A tyrosine on a loop of the target, the sulfurtransferase TusB from Desulfovibrionaceae, lies among greasy neighbours at a site bordered by acidic side chains. The binder is a nanobody, numbered sequentially along its chain rather than by an antibody scheme. All structures and binding effects here come from computation, not experiment.

Target: MEQVLVKVYGSITPADDALLRAAQSVAEEAVSLSGDMLLVSHEGIYFMMEDFLAAIKPCLRAGCEGRIDYIDVDEWTLTRYWIRDGIITHSTAGLNHVMDHSGH

Starting nanobody: EVQLVESGGGLVQAGGSLRLFCAASGFIISDYRPAWLRQAPGKRREWVALIYKSGTIYYADSVKDRFTISRDNAKNTVSLQMNSLKPEDTAIYFCARISRGAFALWGQGTQVTVSS

Predicted starting complex, target first:
């Protein structure tokens, strides 16, 4: 049975074909369009997150908004990437701290 | 200074073998998850082999049973033994250290060229 060590989930909107193709060039099976929203969904042993972000960054325009969560199951951490007006920022925290603060 | 330096690349004929080495400086490799990545001409960088903190080893399907990753904690190195090499194994090979969120550090790479 395949182990899951990485989970990546998120969305970016608005998304066009250029953004989708850039995302697909790194992670074809992990991305799809739902309307004008690019969805990212991946569970597996690895995800080339730095290559993924580098590929999509030239296609992020003013007005693009989104969030992508990168979960490292082995280290139990979350790296959260925000896309605001086409600009990517991020932070990393332990999942216990994130779950406590989120209260979900 | 924190660095990873790859070596051992070269030209080899198909069916041959090659051993790559990765020397870590500025940190202890056994405190992290070492990995080998590769980037073939015209392709995106892909994962090849990984050692988990538990010691469990995973390989990409394309190299399974032909490549062996190992770690030498006394020398602070990681190696990749590559057997039964094929032309499609031609790539720049990178040693990487997995940190929170992604592959956070990798070296300059070493070229492996497999000729027919």
């Amino acid at each position: 049975m395949e182990q899951v060590l990485v989970k990546v989930y998120g969305s970016i909107t608005p998304a066009d074909d250029a953004l989708l193709r850039a995302a697909q060039s790194v992670a074809e099976e992990a991305v799809s369009l739902s309307g004008d929203m690019l969805l990212v969904s991946h569970e597996g042993i690895y995800f080339m997150m730095e290559d993924f972000l580098a590929a999509i960054k030239p296609c992020l325009r003013a007005g693009c908004e989104g969030r992508i969560d990168y979960i490292d199951v082995d280290e139990w951490t979350l790296t959260r990437y925000w896309i605001r007006d086409g600009i990517i920022t991020h932070s990393t925290a332990g999942l216990n701290h994130v779950m406590d603060h989120s209260g979900h | 200074e924190v660095q990873l330096v790859e070596s051992g690349g070269g030209l080899v004929q198909a069916g041959g073998s090659l051993r790559l080495f990765c020397a870590a400086s500025g940190f202890i490799i056994s405190d992290y998850r070492p990995a080998w990545l590769r980037q073939a001409p015209g392709k995106r960088r892909e994962w090849v082999a990984l050692i988990y903190k538990s010691g469990t080893i995973y390989y990409a399907d394309s190299v399974k049973d032909r490549f062996t990753i190992s770690r030498d904690n006394a020398k602070n190195t990681v190696s990749l033994q590559m057997n039964s090499l094929k032309p499609e194994d031609t790539a720049i090979y990178f040693c990487a250290r997995i940190s929170r969120g992604a592959f956070a550090l990798w070296g300059q790479g070493t070229q492996v060229t497999v000729s027919s």

Each design edits the parent, meaning the best design so far.

Problem: Does G101V+F103G leave binding unchanged?

Solution: No, predicted binding goes down. In the parent, CDR3 residue Gly101 grazes the target's Tyr70 and Thr79, while Phe103 just reaches its Glu50. The variant has no reliable pose, so its contacts are unknown. A branched valine may crowd the site, or a new glycine may loosen the loop, but the two effects cannot be separated.

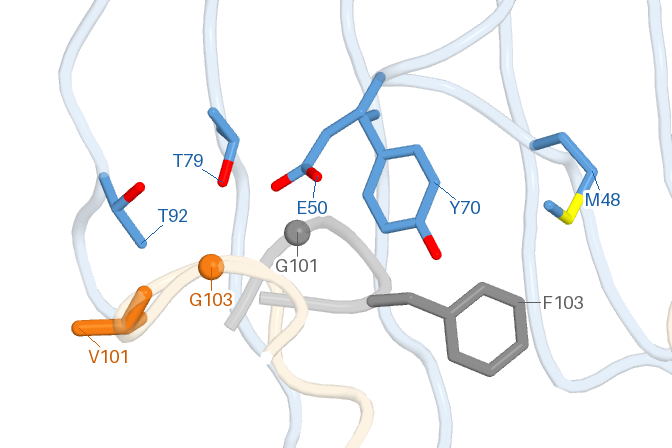
G101V+F103G is laid onto the parent's pose near target Glu50, Tyr70 and Thr79, with old side chains gray, new ones orange and target residues blue. In every panel, a dashed line is a polar contact in that particular model; the text follows the consensus of the predictions, so the two can differ.

Problem: In brief, what is the expected effect of R33Y+F103M on binding?

Solution: It is expected to diminish binding. Arg33 in CDR1 forms a salt bridge with the target's Asp72, which a neutral tyrosine cannot do. That seems a likelier cost than replacing the lightly engaged Phe103, though neither edit is tested alone and no dependable pose emerges.

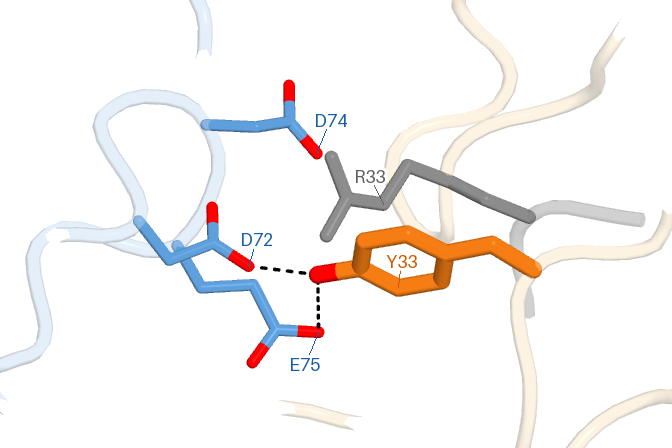
R33Y is shown beside target Asp72, Asp74 and Glu75.

Problem: If the parent acquires R100I+A102G, which way would binding move?

Solution: Sharply upward, the prediction says. In CDR3, Arg100 lies against the target's Thr77 and Thr92 without a salt bridge; the compact, nonpolar Ile100 rests on Glu75 and Thr92. Ala102 presses on target Met49, whereas Gly102 only brushes Tyr46, Met49, Glu50 and Tyr70. Elsewhere, the binder's Arg44 gains a salt bridge with Glu29, and its Phe103 settles against Tyr81. Shedding an unpaired charge and a methyl group may let the loop sit more comfortably. The credit is shared, and both edits are carried forward.

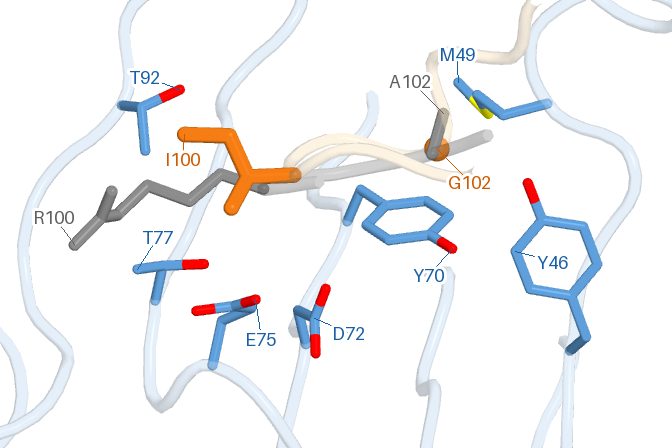
R100I+A102G is shown with target Tyr46, Met49, Glu75, Thr77 and Thr92.

Problem: Does the Y52M variant show enhanced affinity over the parent?

Solution: No, its predicted affinity is diminished. Tyr52 in CDR2 lies against the target's Leu5 and Asp74 and hydrogen bonds to the backbone of Ile45. Methionine keeps the packing but, lacking a hydroxyl, drops that bond. The binder also loses the Arg44 bridge to Glu29 and the Leu50 contact with Tyr46, despite new packing by its Leu37 and Phe103. The tyrosine probably helps fix how the whole nanobody sits, and it stays.

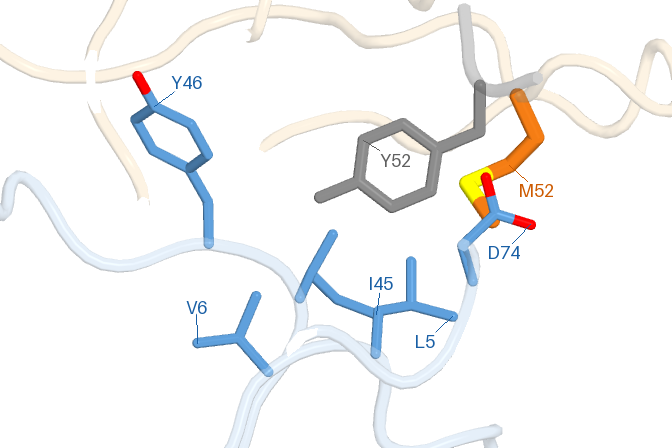
Y52M is shown near target Leu5, Ile45 and Asp74.

Problem: The claim is that G101D+F103W makes a better binder than the parent. Agree or disagree?

Solution: Disagree; it is predicted to bind worse. Asp101 keeps the glycine's backbone hydrogen bond to target Tyr81 and adds contact with Thr79. Trp103 trades phenylalanine's packing on Tyr81 and His90 for packing on Glu50 and a hydrogen bond to Tyr81. The binder's Ile100 and Gly102 gain contacts too, but in CDR2 Leu50 leaves target Tyr46 and Lys53 loses its backbone bond to Asp74. A bulkier CDR3 may gain its contacts at CDR2's expense, and an added negative charge may suit this acidic site poorly.

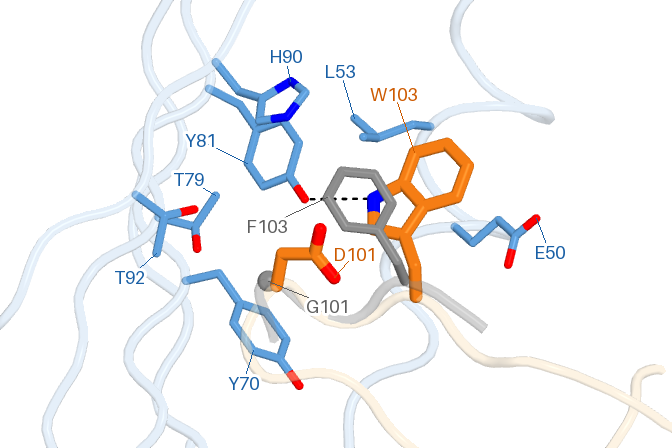
G101D+F103W is shown among target Glu50, Thr79, Tyr81 and His90.

Problem: Does L50V+Y58N undermine what the parent already does well?

Solution: Yes, it severely undermines predicted binding. In CDR2, Leu50 leans on the target's Tyr46, while Tyr58 covers Gln3, Leu5 and Ile45 and hydrogen bonds to Gln3. Both replacements are smaller, and the variant finds no trustworthy pose. They plausibly strip too much cover from this hydrophobic patch, although either could be responsible.

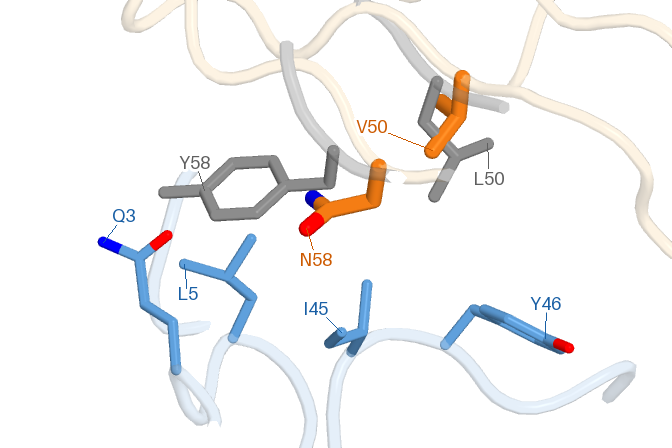
L50V+Y58N is shown against target Gln3, Leu5, Ile45 and Tyr46.

Problem: Does S99G+F103S leave binding unchanged?

Solution: No, computed binding goes up. CDR3 position 99 makes no lasting target contact as serine or glycine. Ser103 gives up phenylalanine's packing on target Tyr81 and His90 and merely skims Tyr46 and Glu50. The contacts do not explain the gain; perhaps a slimmer, more flexible loop fits with less strain. Both edits join the parent.

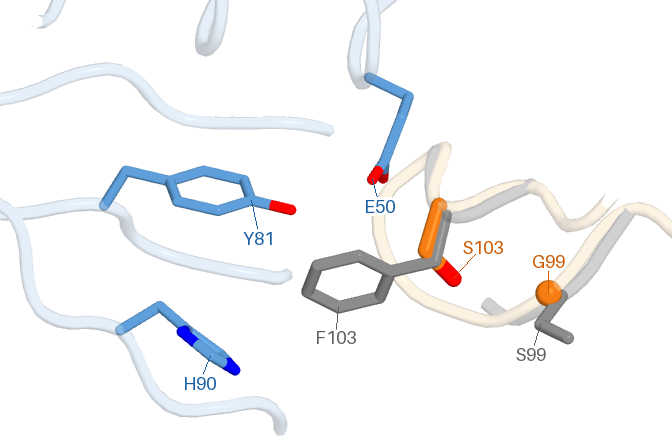
S99G+F103S is shown near target Glu50, Tyr81 and His90.

Problem: What is the short answer on how S103L should affect binding?

Solution: It is expected to have essentially no effect. Leucine replaces serine's glancing contacts with target Tyr46 and Glu50 by packing on Tyr81. Restoring a hydrophobic contact here brings no clear benefit, which suggests that position 103 carries little of the interface. The parent keeps its serine.

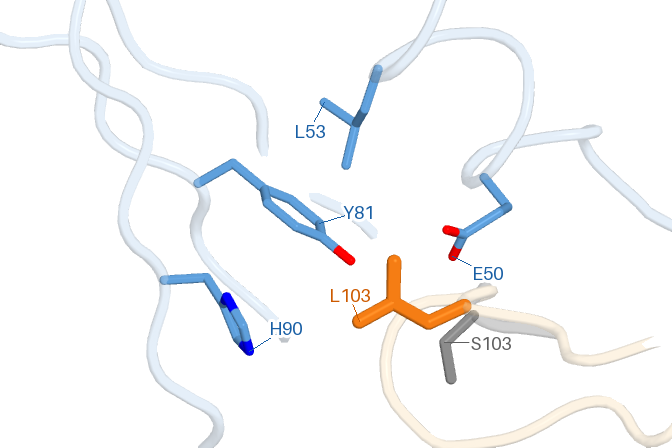
S103L is shown beside target Glu50, Leu53, Tyr81 and His90.

Problem: Suppose the parent takes on L50F. In which direction would binding go?

Solution: Steeply downward, most likely. Phenylalanine rests on the target's Tyr46 just as leucine does, but the binder's Gly102 loses its backbone hydrogen bond to that same tyrosine, and Arg33 stops packing on Glu75. Since this edit stands alone, position 50 is clearly sensitive. The larger ring presumably disturbs the fit around Tyr46, which both CDR2 and CDR3 touch.

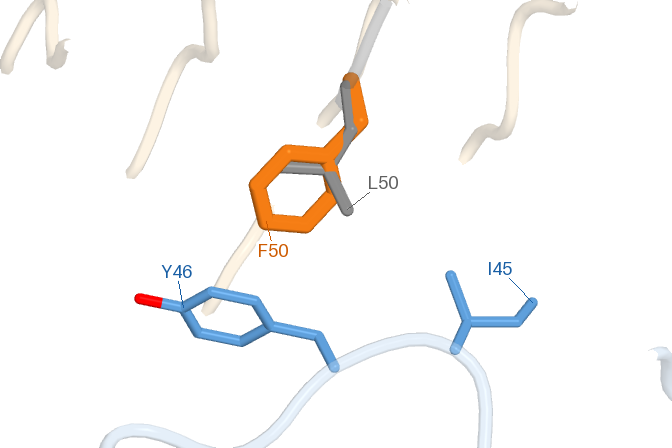
L50F is shown next to target Ile45 and Tyr46.

Problem: Is affinity enhanced over the parent in the R33K+G101E variant?

Solution: No, modelled affinity is greatly diminished. The parent's Arg33 now bridges to the target's Asp72, Asp74 and Glu75, and its Gly101 makes the backbone bond to Tyr81. No convincing pose is found for the variant. Lysine keeps the charge but lacks arginine's broad guanidinium group, while glutamate brings bulk and negative charge where there was no side chain. Either change could contribute.

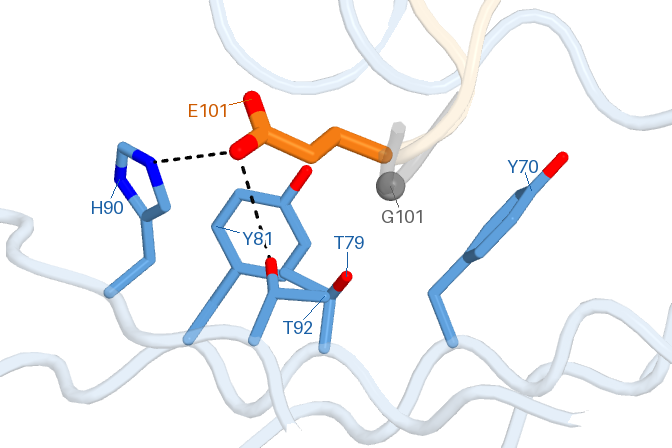
G101E is shown among target Tyr70, Thr79, Tyr81, His90 and Thr92.

Problem: Someone claims that G102M improves on the parent as a binder. Do you agree?

Solution: Disagree; it is predicted to bind far worse. Gly102 hydrogen bonds through its backbone to the target's Tyr46, and methionine alone is enough to leave the complex without a credible pose. Alanine fits here in the starting design, but a long side chain probably has no room when the backbone lies so close to the target.

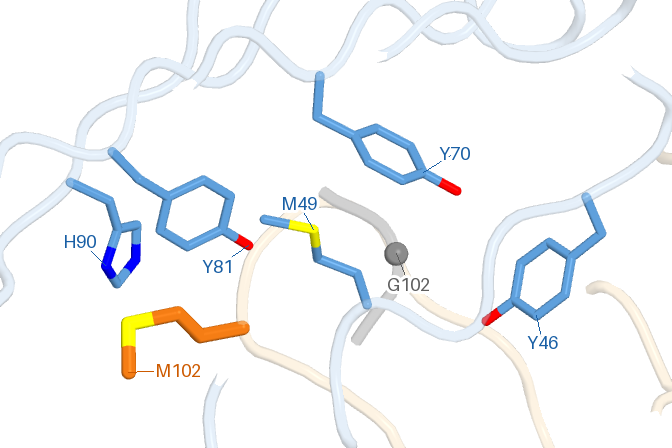
G102M is laid onto the parent's pose near target Tyr46, Met49 and Tyr70.

Problem: Would G101R undercut the parent's hold on the target?

Solution: Yes, it heavily undercuts the predicted hold. The parent's Gly101 bonds to target Tyr81 through its backbone, and with arginine the pose becomes uncertain. Designs with valine, aspartate or glutamate here also fall behind, though each carries a second edit. With both charges and a nonpolar residue faring poorly, limited space or a need for glycine's flexibility is the simplest inference.

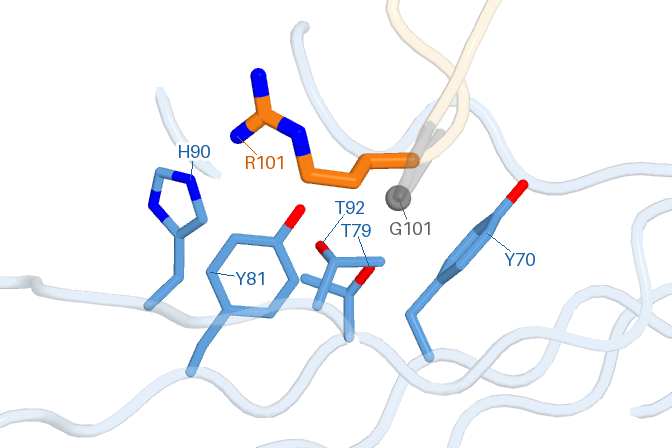
G101R is shown among target Tyr70, Thr79, Tyr81 and Thr92.

Problem: Does binding stay the same with I100V+G102K?

Solution: No, predicted binding drops a long way. Valine shortens the side chain that rests on target Thr92, and lysine puts a long, charged chain on the residue whose backbone bonds to Tyr46. There is no firm pose to inspect. The G102M result makes lysine the likelier cause, leaving the effect of valine unknown.

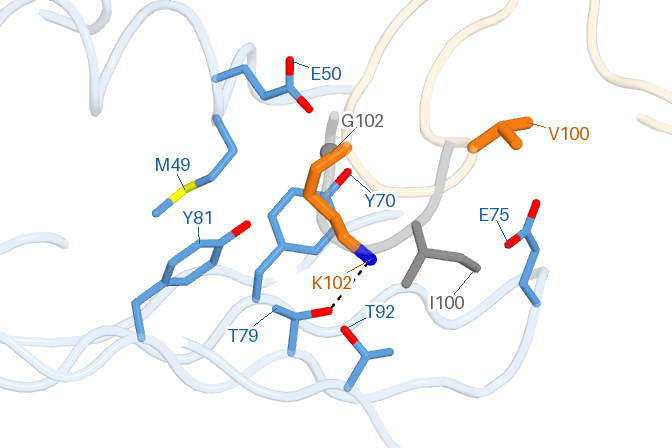
I100V+G102K is shown with target Met49, Glu50, Tyr70 and Thr92.

Problem: For a short report, what effect on binding is expected from R33K+L50P?

Solution: It is expected to diminish binding greatly. Lys33 still bridges to the target's Asp72 and Asp74 and lies against Glu75, but loses the salt bridge with the latter. Pro50 makes only faint contact with Ile45 and Tyr46, where leucine sat firmly on the tyrosine. As with L50F, the binder's Gly102 loses its bond to Tyr46. Proline may also distort the strand, and the cost cannot be divided between the edits.

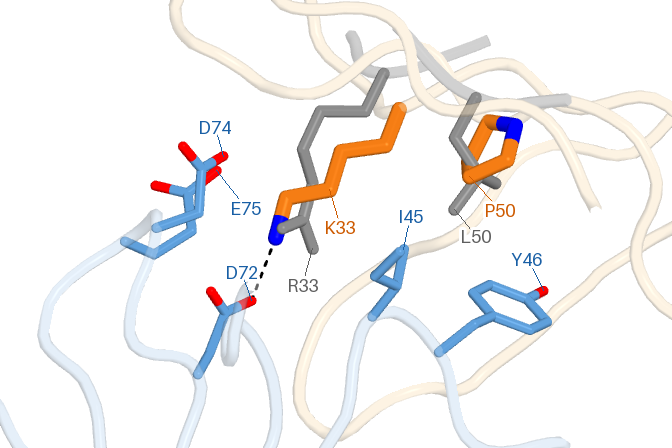
R33K+L50P is shown with target Ile45, Tyr46, Asp72, Asp74 and Glu75.

Problem: If the parent were given L50I+G102L, where would binding head?

Solution: Far downward, in all likelihood. Both binder positions touch the target's Tyr46, one by side chain and one by backbone, and the variant yields no reliable pose. Leucine at 102 probably crowds the site, as suspected for methionine and lysine. Isoleucine branches closer to the backbone than Leu50 does, but its own effect is not isolated.

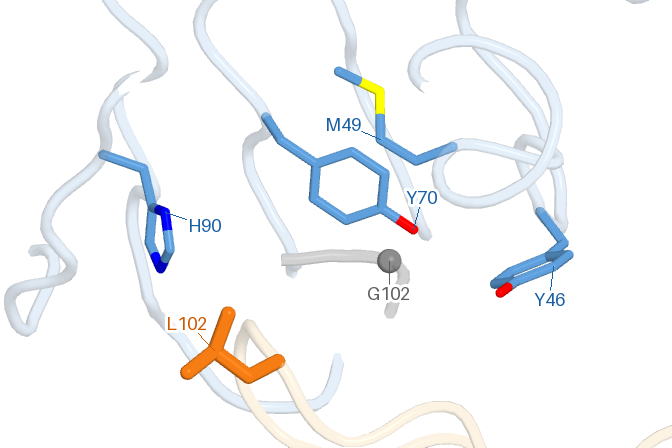
G102L is laid onto the parent's pose near target Tyr46, Met49, Tyr70 and His90.

Problem: Does the K53R variant have higher affinity than the parent?

Solution: Yes, its predicted affinity is enhanced. In CDR2, Arg53 does what lysine does: its backbone hydrogen bonds to target Asp74, and its side chain lies along Glu75 and forms a salt bridge with it. The unchanged contacts leave the gain unexplained, although a guanidinium group may pair with the carboxylate more favorably. The edit is kept.

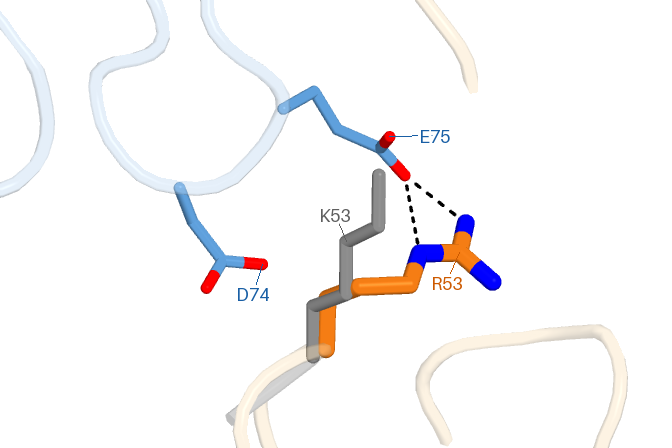
K53R is shown beside target Asp74 and Glu75.

The best design overall carries K53R+S99G+R100I+A102G+F103S. It is predicted to bind far better than the start, with a confidently modelled interface.

Final nanobody: EVQLVESGGGLVQAGGSLRLFCAASGFIISDYRPAWLRQAPGKRREWVALIYRSGTIYYADSVKDRFTISRDNAKNTVSLQMNSLKPEDTAIYFCARIGIGGSALWGQGTQVTVSS

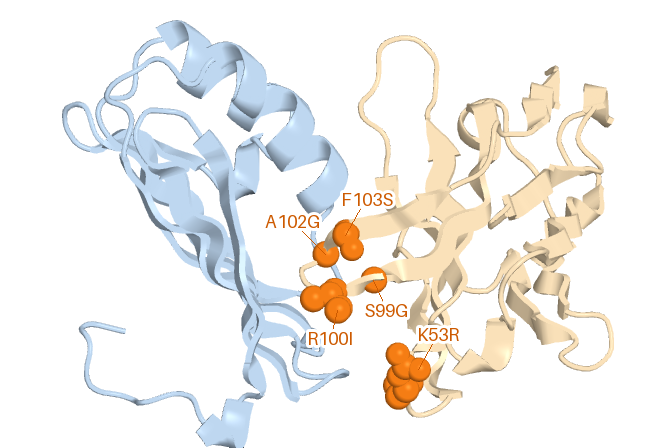
The final complex shows the target in pale blue, the binder in pale orange and side chains that differ from the start as orange spheres.

For this target, the predictions favor a close hydrophobic fit around its Tyr46 and Ile45, supplied by the binder's Trp47, Leu50 and Ile98, with Tyr52 and Tyr58 extending the cover to Leu5. They favor arginines at binder positions 33 and 53, facing the acidic Asp72, Asp74 and Glu75. Framework residues, never varied here, complete the modelled interface: Arg44 and Arg45 pair with target Glu29 and Asp51, Leu37 rests on Met48, and Trp106 on Glu50.

In CDR3, the predictions prefer a slim loop, with Ile100 against target Thr92 and glycines at 101 and 102 bonding through the backbone to Tyr81, Tyr46 and Glu50. Position 103 accepts serine or leucine about equally. The changes to avoid, by these predictions, are bulky side chains at 101 or 102, reshaping Leu50, and giving up Tyr52 with its hydrogen bond.